# Exploring substitutions in a minibinder against a bacterial protein

The target is the bacterial putative DNA protection during starvation protein 2.

Target sequence: MKNITEKMNLILADLHILGTKAQNYHWNIKGERFFEIHAKTEGYYDHLQEVYDALAERILQLGGRPLVTLKQILEVGRISEDASTDFNAKYVVENILKDFDFLRTEFKALSQMSEGDTTTVAFADEQVAFLDKETWMLRSFLGQGL

Starting binder: MSPRVAEQWREYQALKAAGEATFDVRYYFARFFRREQRRLRAAGVPYMSPERKALRAFIQEVQQ

Predicted complex (target, then binder):
Amino acid sequence: MKNITEKMNLILADLHILGTKAQNYHWNIKGERFFEIHAKTEGYYDHLQEVYDALAERILQLGGRPLVTLKQILEVGRISEDASTDFNAKYVVENILKDFDFLRTEFKALSQMSEGDTTTVAFADEQVAFLDKETWMLRSFLGQGL
Amino acid sequence: MSPRVAEQWREYQALKAAGEATFDVRYYFARFFRREQRRLRAAGVPYMSPERKALRAFIQEVQQ
């Protein structure tokens, strides 16, 4: 139980950092495919906020303590912040894809660690399914004709 | 699809058929989706409930 909620807090920190990155990409995207990427990154931010809230509440339901300060989040977060504000659609998609691949691996590990807790397994497996579909779409955006 | 989502979809399709939908479908729905997710969350509807799962699946579909 303690190992599981510690893993959840690592993912929680990563979700927060990636949410911040998605906002930067939403605000600062320029150039070709602006309207698509502007809308897509807004949707990703909203999705990440939904997952973040659900994960924090699951930590509490399991008797853990979710991270509650930015200092805590930055101390344990493994996804890299992105201070760049001059980028195009390709850059944004490449960076989101990398971070989604990492999160997919982490939610898969959470599912495997949570055997016997059907609620946590179902939650984690839904995230894996979402990320599988989104990474396929993002690779498709990048890959056909590169 | 919930009745609220279905009504919003019908309104969009009517605007499109009339030649009045000048926006990308993602822009038309963006505020509605955010509000719907927040409404369900604030009402205490569980994240893994059928209604919230269906909404997330529809959002993912629209945002493709």

All structures and binding outcomes here come from computed models of the complex, not from measurements.

## Gln63Met

The first candidate replaces Gln63, in the binder's third helix, with methionine. The glutamine makes a backbone hydrogen bond with target Lys40.

Provided Gln63Met is present, the binder's hold on the target is predicted to tighten. Met63 keeps the hydrogen bond and also rests against target Ala39, so added nonpolar contact probably helps. Elsewhere, binder Arg26 reaches target Glu36, and binder Arg31 and Arg34 gain contacts with target Glu42. The substitution is carried forward.

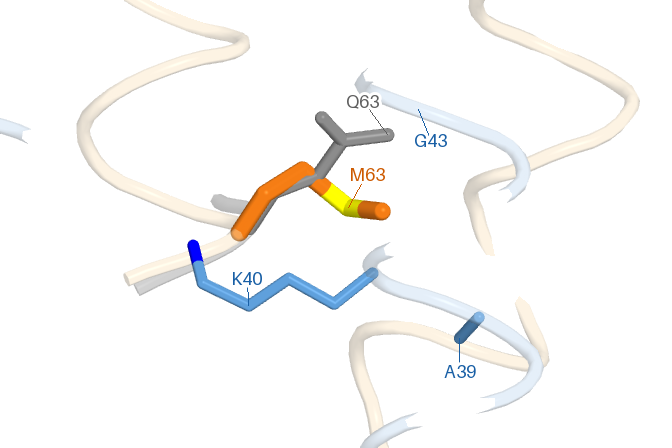
Gln63Met is shown with the old side chain in gray, the new one in orange, and target Ala39, Lys40 and Gly43 in blue. The close-ups each come from a single predicted structure, whose polar contacts are dashed; the description keeps to bonds found in a majority of the models.

## Phe23Trp, Arg31Met and Gln60Arg

In the binder's second helix, Phe23 has no stable target contact, while Arg31 forms a salt bridge with target Glu42. In the third helix, Gln60 lies against target Phe130 and Lys133 and hydrogen-bonds to Glu134 and the Phe130 backbone.

Consider Phe23Trp, Arg31Met and Gln60Arg together. Relative to the best design so far, predicted affinity is sharply lowered. Trp23 meets target Ala39, but Met31 and Arg60 only graze the target. The lost salt bridge and hydrogen bonds may explain the drop, though no substitution can be blamed alone. The set is discarded.

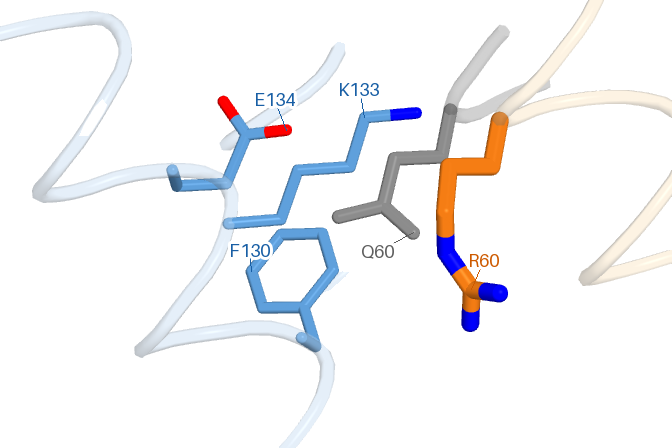
Gln60Arg is shown with target Phe130, Lys133 and Glu134.

## Ala14Glu, Ala17Arg and Asp24Glu

This candidate combines Ala14Glu and Ala17Arg in the binder's first helix with Asp24Glu in the second. Neither alanine has a lasting target contact, and Asp24 only brushes target Glu36.

The computed verdict on this variant is an improved binder. None of the new side chains settles against the target, so their contacts do not explain the gain. The effect may be indirect: binder Phe23 now touches target Ala39, and binder Tyr27 hydrogen-bonds to target Glu42, although binder Arg31 loses its salt bridge there. All three substitutions are kept.

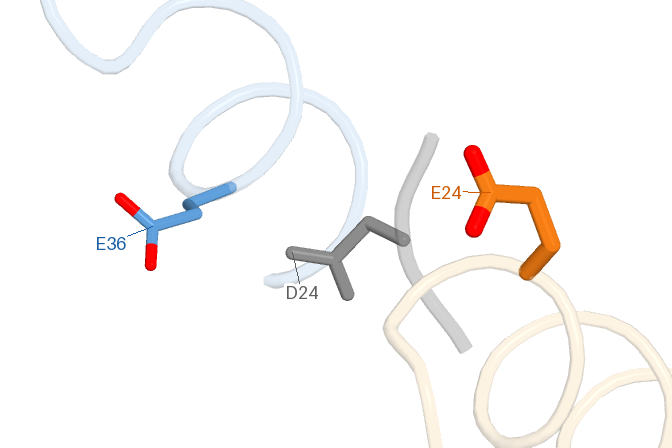
Asp24Glu is shown with target Glu36.

## Met63Arg

Met63Arg puts a charge in the binder's third helix, where methionine touches target Ala39 and makes a backbone hydrogen bond with target Lys40.

If this substitution is built in, the target is expected to find the binder a looser partner. Arg63 keeps the hydrogen bond, meets target Gly43 and forms a salt bridge with target Asp46, but leaves Ala39. Binder Phe23 and Tyr27 also lose packing. Charged groups must shed water to pair, so the bridge may not repay the lost nonpolar contact. Met63 stays.

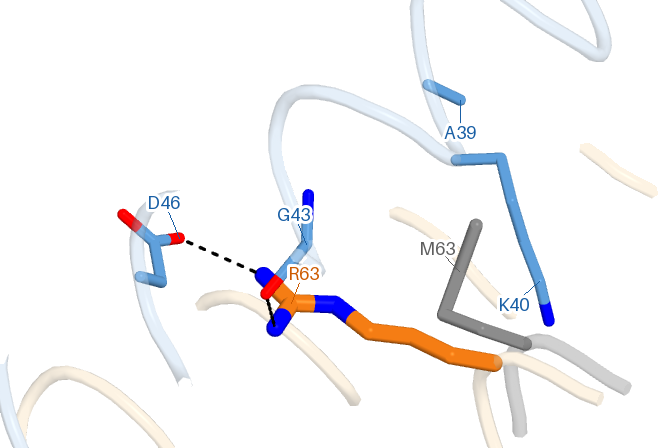
Met63Arg is shown with target Ala39, Lys40, Gly43 and Asp46.

## Tyr27Arg

Tyr27Arg replaces a ring in the binder's second helix that lies against target Ala39 and Glu42 and hydrogen-bonds to the latter.

Compared with the best design so far, this candidate shows essentially no change in predicted affinity. Arg27 forms a salt bridge with target Glu42, as does binder Arg31. Charge pairing seems to roughly offset the lost ring contacts. Tyr27 is retained.

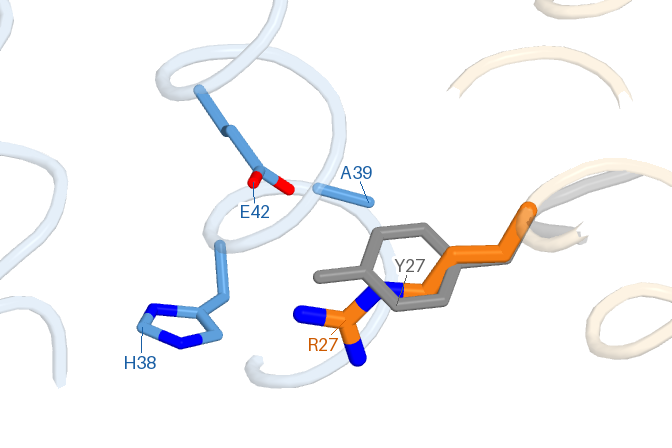
Tyr27Arg is shown with target His38, Ala39 and Glu42.

## Phe23Val, Gln60Glu and Met63Phe

Binder Phe23 now rests on target Phe35 and Ala39. Binder Gln60 engages target Phe130, Lys133 and Glu134, and binder Met63 contacts target Ala39 and Lys40.

Relative to the best design so far, the candidate with Phe23Val, Gln60Glu and Met63Phe is predicted to bind far worse. It has no reliably modelled position on the target, so new contacts cannot be read. Reduced packing, charge repulsion and crowding are all possible causes. None of the substitutions is kept.

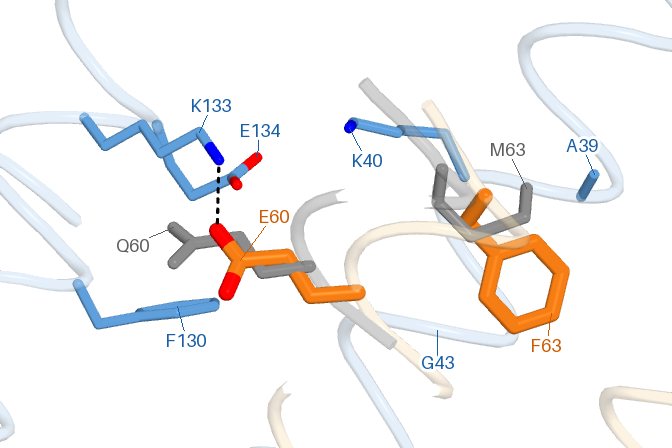
Gln60Glu and Met63Phe are shown with target Ala39, Lys40, Gly43, Phe130, Lys133 and Glu134.

## Arg52Tyr

Arg52Tyr changes a residue in the binder's third helix that forms a salt bridge with target Glu50.

With tyrosine present, the binder's modelled hold loosens greatly, and no dependable bound arrangement emerges. A neutral ring cannot supply the charge pairing, which may be an anchor for the interface. Arg52 stays.

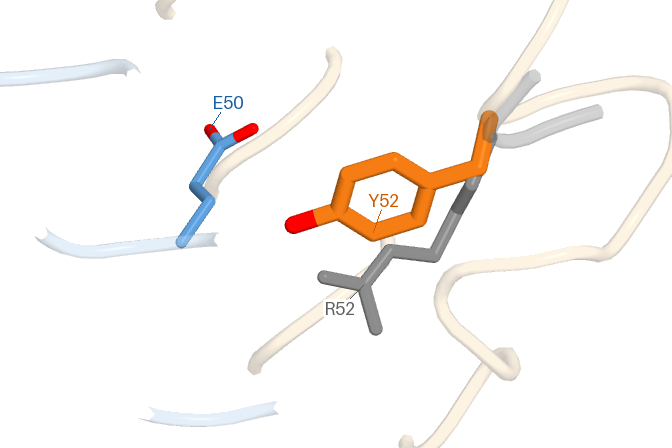
Arg52Tyr is shown with target Glu50.

## Phe23Thr, Lys53Pro and Gln64Lys

Binder Phe23 touches target Phe35 and Ala39, while Lys53, in the binder's third helix, skims target Glu126. The binder's terminal Gln64 hydrogen-bonds to target Lys133 and touches target Met137.

Consider Phe23Thr, Lys53Pro and Gln64Lys together. Predicted affinity falls far below that of the best design so far, and the binder's placement is uncertain. Proline may disrupt the helix, threonine offers less nonpolar surface, and lysine may repel target Lys133, but these effects cannot be separated. The set is dropped.

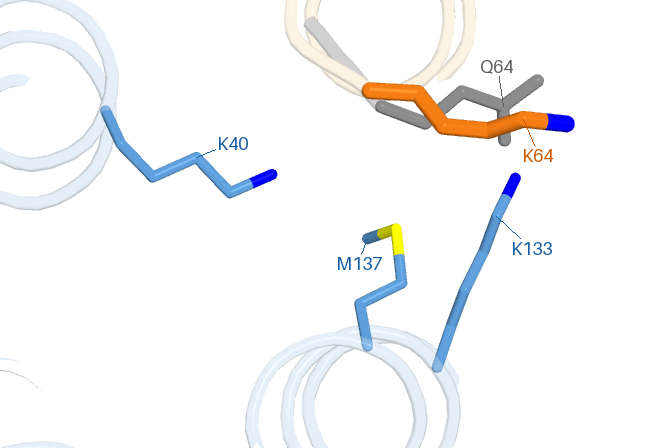
Gln64Lys is shown with target Lys40, Lys133 and Met137.

## Tyr47Arg

Tyr47Arg alters the loop between the binder's second and third helices. The tyrosine nestles against target Glu50, Ala54 and Phe123 and hydrogen-bonds to target Gln127.

The predicted verdict is a severely impaired binder, with no trustworthy model of the complex. This partly nonpolar patch probably suits a flat ring with a polar tip better than a flexible, charged chain. Tyr47 remains.

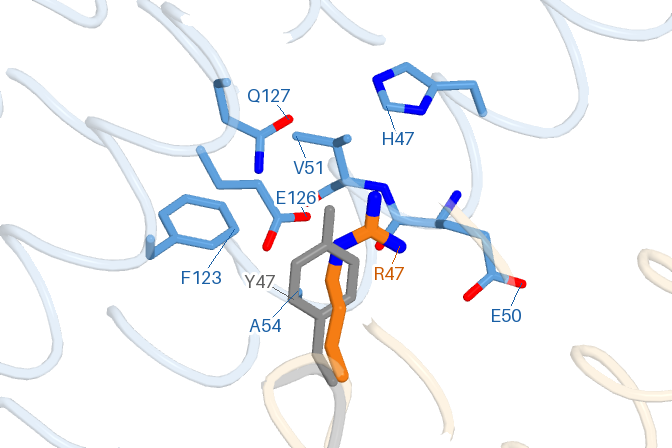
Tyr47Arg is overlaid on the earlier design's pose, with target His47, Glu50, Val51, Ala54, Phe123, Glu126 and Gln127.

## Arg56Glu

Arg56Glu reverses a charge in the binder's third helix, where arginine forms a salt bridge with target Glu126.

If glutamate is introduced, the target is expected to find the binder a much looser partner. The models do not settle on a binding mode. Replacing attraction to Glu126 with repulsion is a plausible contributor. The candidate is set aside.

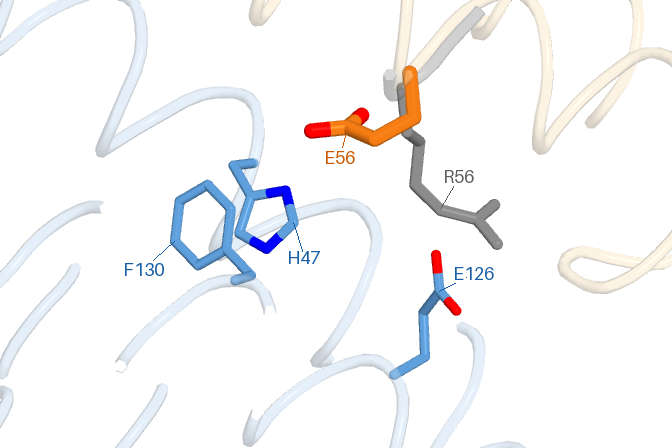
Arg56Glu is shown with target His47, Glu126 and Phe130.

## Arg56Lys

Arg56Lys exchanges the same binder arginine, paired with target Glu126, for another positive residue.

Compared with the best design so far, this candidate shows a large loss of predicted affinity. Lys56 still bridges to target Glu126, and binder Gln64 merely trades its hydrogen bond with target Lys133 for packing, so the contacts do not explain the size of the drop. Charge alone seems insufficient; arginine's reach or its broad guanidinium group may matter. Arg56 stays.

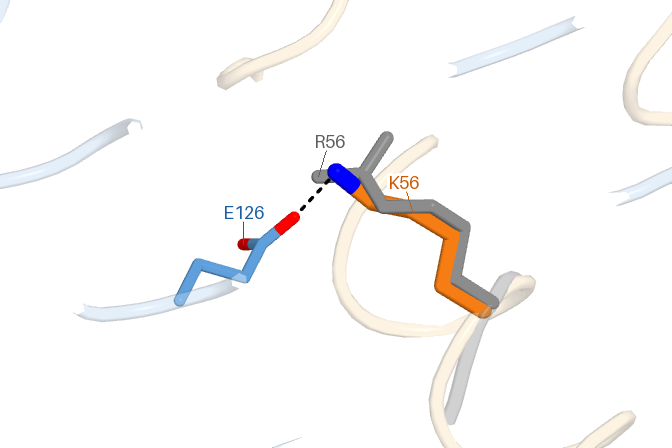
Arg56Lys is shown with target Glu126.

## Arg41Tyr

Arg41Tyr changes a residue in the binder's second helix that lies along target Glu50 and Asp53 and forms a salt bridge with Glu50.

Relative to the best design so far, the models suggest that Arg41Tyr binds worse. Tyr41 still touches target Asp53 but loses Glu50, and the missing charge pair is the likely cost. Arg41 is retained.

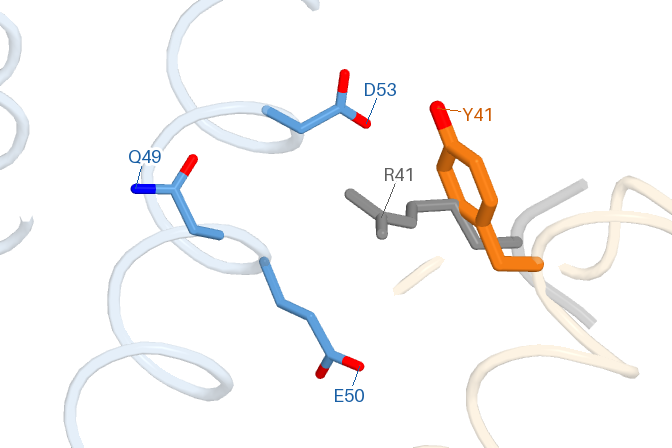
Arg41Tyr is shown with target Gln49, Glu50 and Asp53.

## Arg34Gln

Arg34Gln removes a charge from the binder's second helix, where arginine rests against target Asp46 and forms a salt bridge with it.

Provided glutamine is present, the binder's hold is predicted to tighten. Gln34 stays against Asp46 and adds a hydrogen bond to target Glu50, while binder Arg31 now bridges to target Glu42 and Asp46. A neutral residue may ease repulsion along this arginine-rich helix and let a neighbor take over the pairing. The substitution is carried forward.

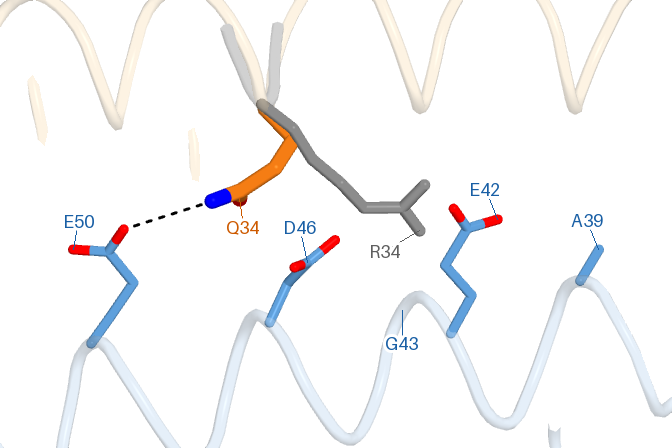
Arg34Gln is shown with target Ala39, Glu42, Gly43, Asp46 and Glu50.

## Gln60Glu

Gln60Glu now appears alone. The binder's glutamine lies against target Phe130 and Lys133 and hydrogen-bonds to target Glu134 and the Phe130 backbone.

Consider this swap of amide for acid. Relative to the best design so far, computed affinity is lowered. Glu60 still touches Lys133, but loses the hydrogen bonds and puts a negative charge near Glu134. The site appears to prefer a neutral hydrogen-bond donor, so Gln60 stays.

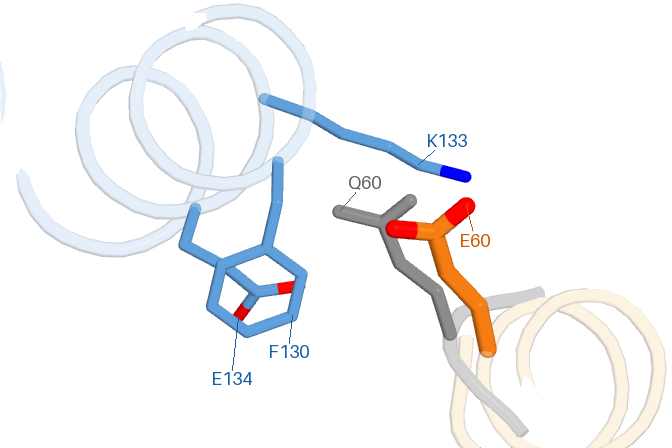
Gln60Glu is shown with target Phe130, Lys133 and Glu134.

## Arg52Glu

Arg52Glu places an acid in the binder's third helix, where arginine pairs with target Glu50.

The computed verdict is a greatly impaired binder, whose position is too uncertain to assign contacts. Repulsion may contribute, but neutral tyrosine also fares very poorly here, which points to loss of the arginine's salt bridge as the shared cause. Arg52 remains.

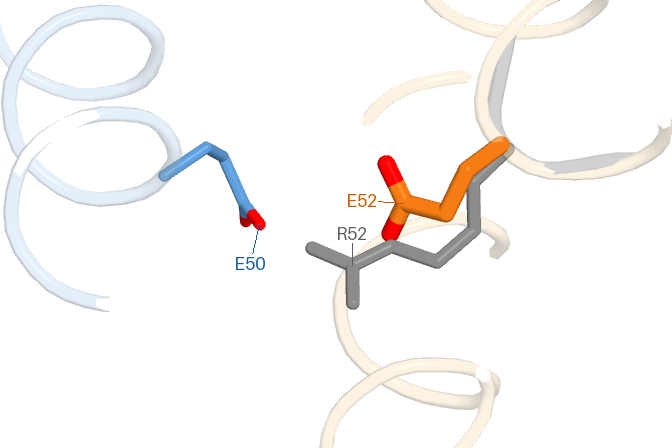
Arg52Glu is overlaid on the earlier design's pose, with target Glu50.

## Arg56Tyr

Arg56Tyr puts an aromatic ring in place of the binder arginine that bridges to target Glu126.

If tyrosine is built in, the target is predicted to find the binder a far looser partner, and no convincing complex forms in the models. Together with the glutamate and lysine results, this suggests that the position depends on both the charge and the shape of arginine. Arg56 is kept.

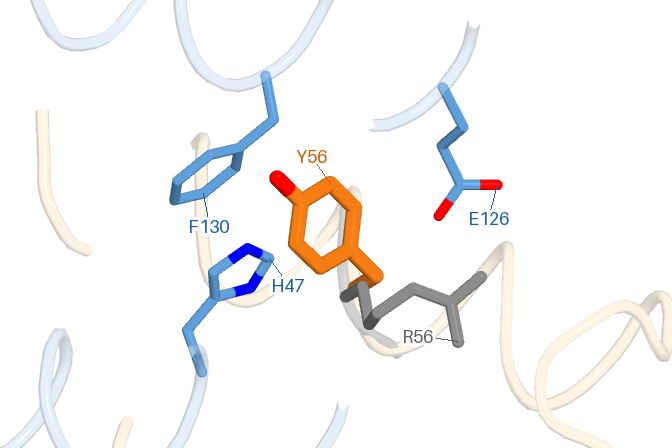
Arg56Tyr is overlaid on the earlier design's pose, with target His47, Glu126 and Phe130.

## The final design

The best design overall carries Ala14Glu, Ala17Arg, Asp24Glu, Arg34Gln and Gln63Met. It is predicted to bind far better than the starting binder, and its interface is modelled with confidence.

Final binder: MSPRVAEQWREYQELKRAGEATFEVRYYFARFFQREQRRLRAAGVPYMSPERKALRAFIQEVMQ

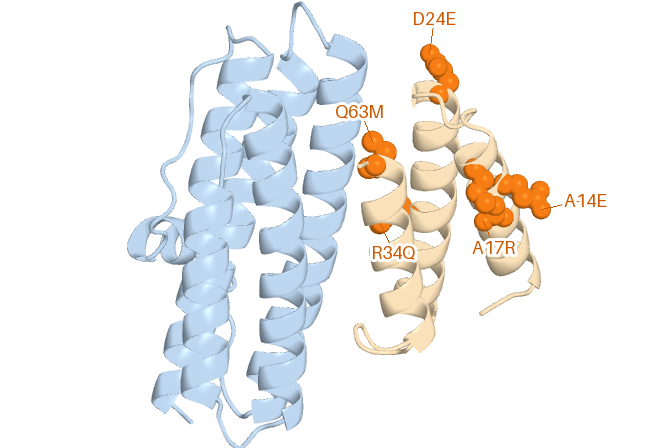
The final complex is shown with the target in pale blue, the binder in pale orange, and side chains that differ from the start as orange spheres.

## What this target wants from a binder

The predictions favor well-placed arginines facing the target's acidic helices: binder Arg41 and Arg52 at target Glu50, and binder Arg56 at target Glu126, where even lysine is a poor replacement. Binder Arg31 and Arg38 also pair with target Asp46. More positive charge is not always favored, since binder position 34 does better with glutamine and position 63 with methionine.

They also favor nonpolar contact between the charges. Binder Tyr47 and its untested neighbor Met48 cover the patch around target Phe123, while binder Phe23, Tyr27 and Met63 gather around target Ala39, though arginine serves about equally at position 27. At binder position 60, glutamine's neutral amide suits target Phe130 and Glu134.

The models argue against removing the arginines paired with target Glu50 and Glu126, placing acids opposite the target's glutamates, or trading binder Tyr47 or Met63 for arginine. They favor a new salt bridge only if it is worth more than the contacts it displaces.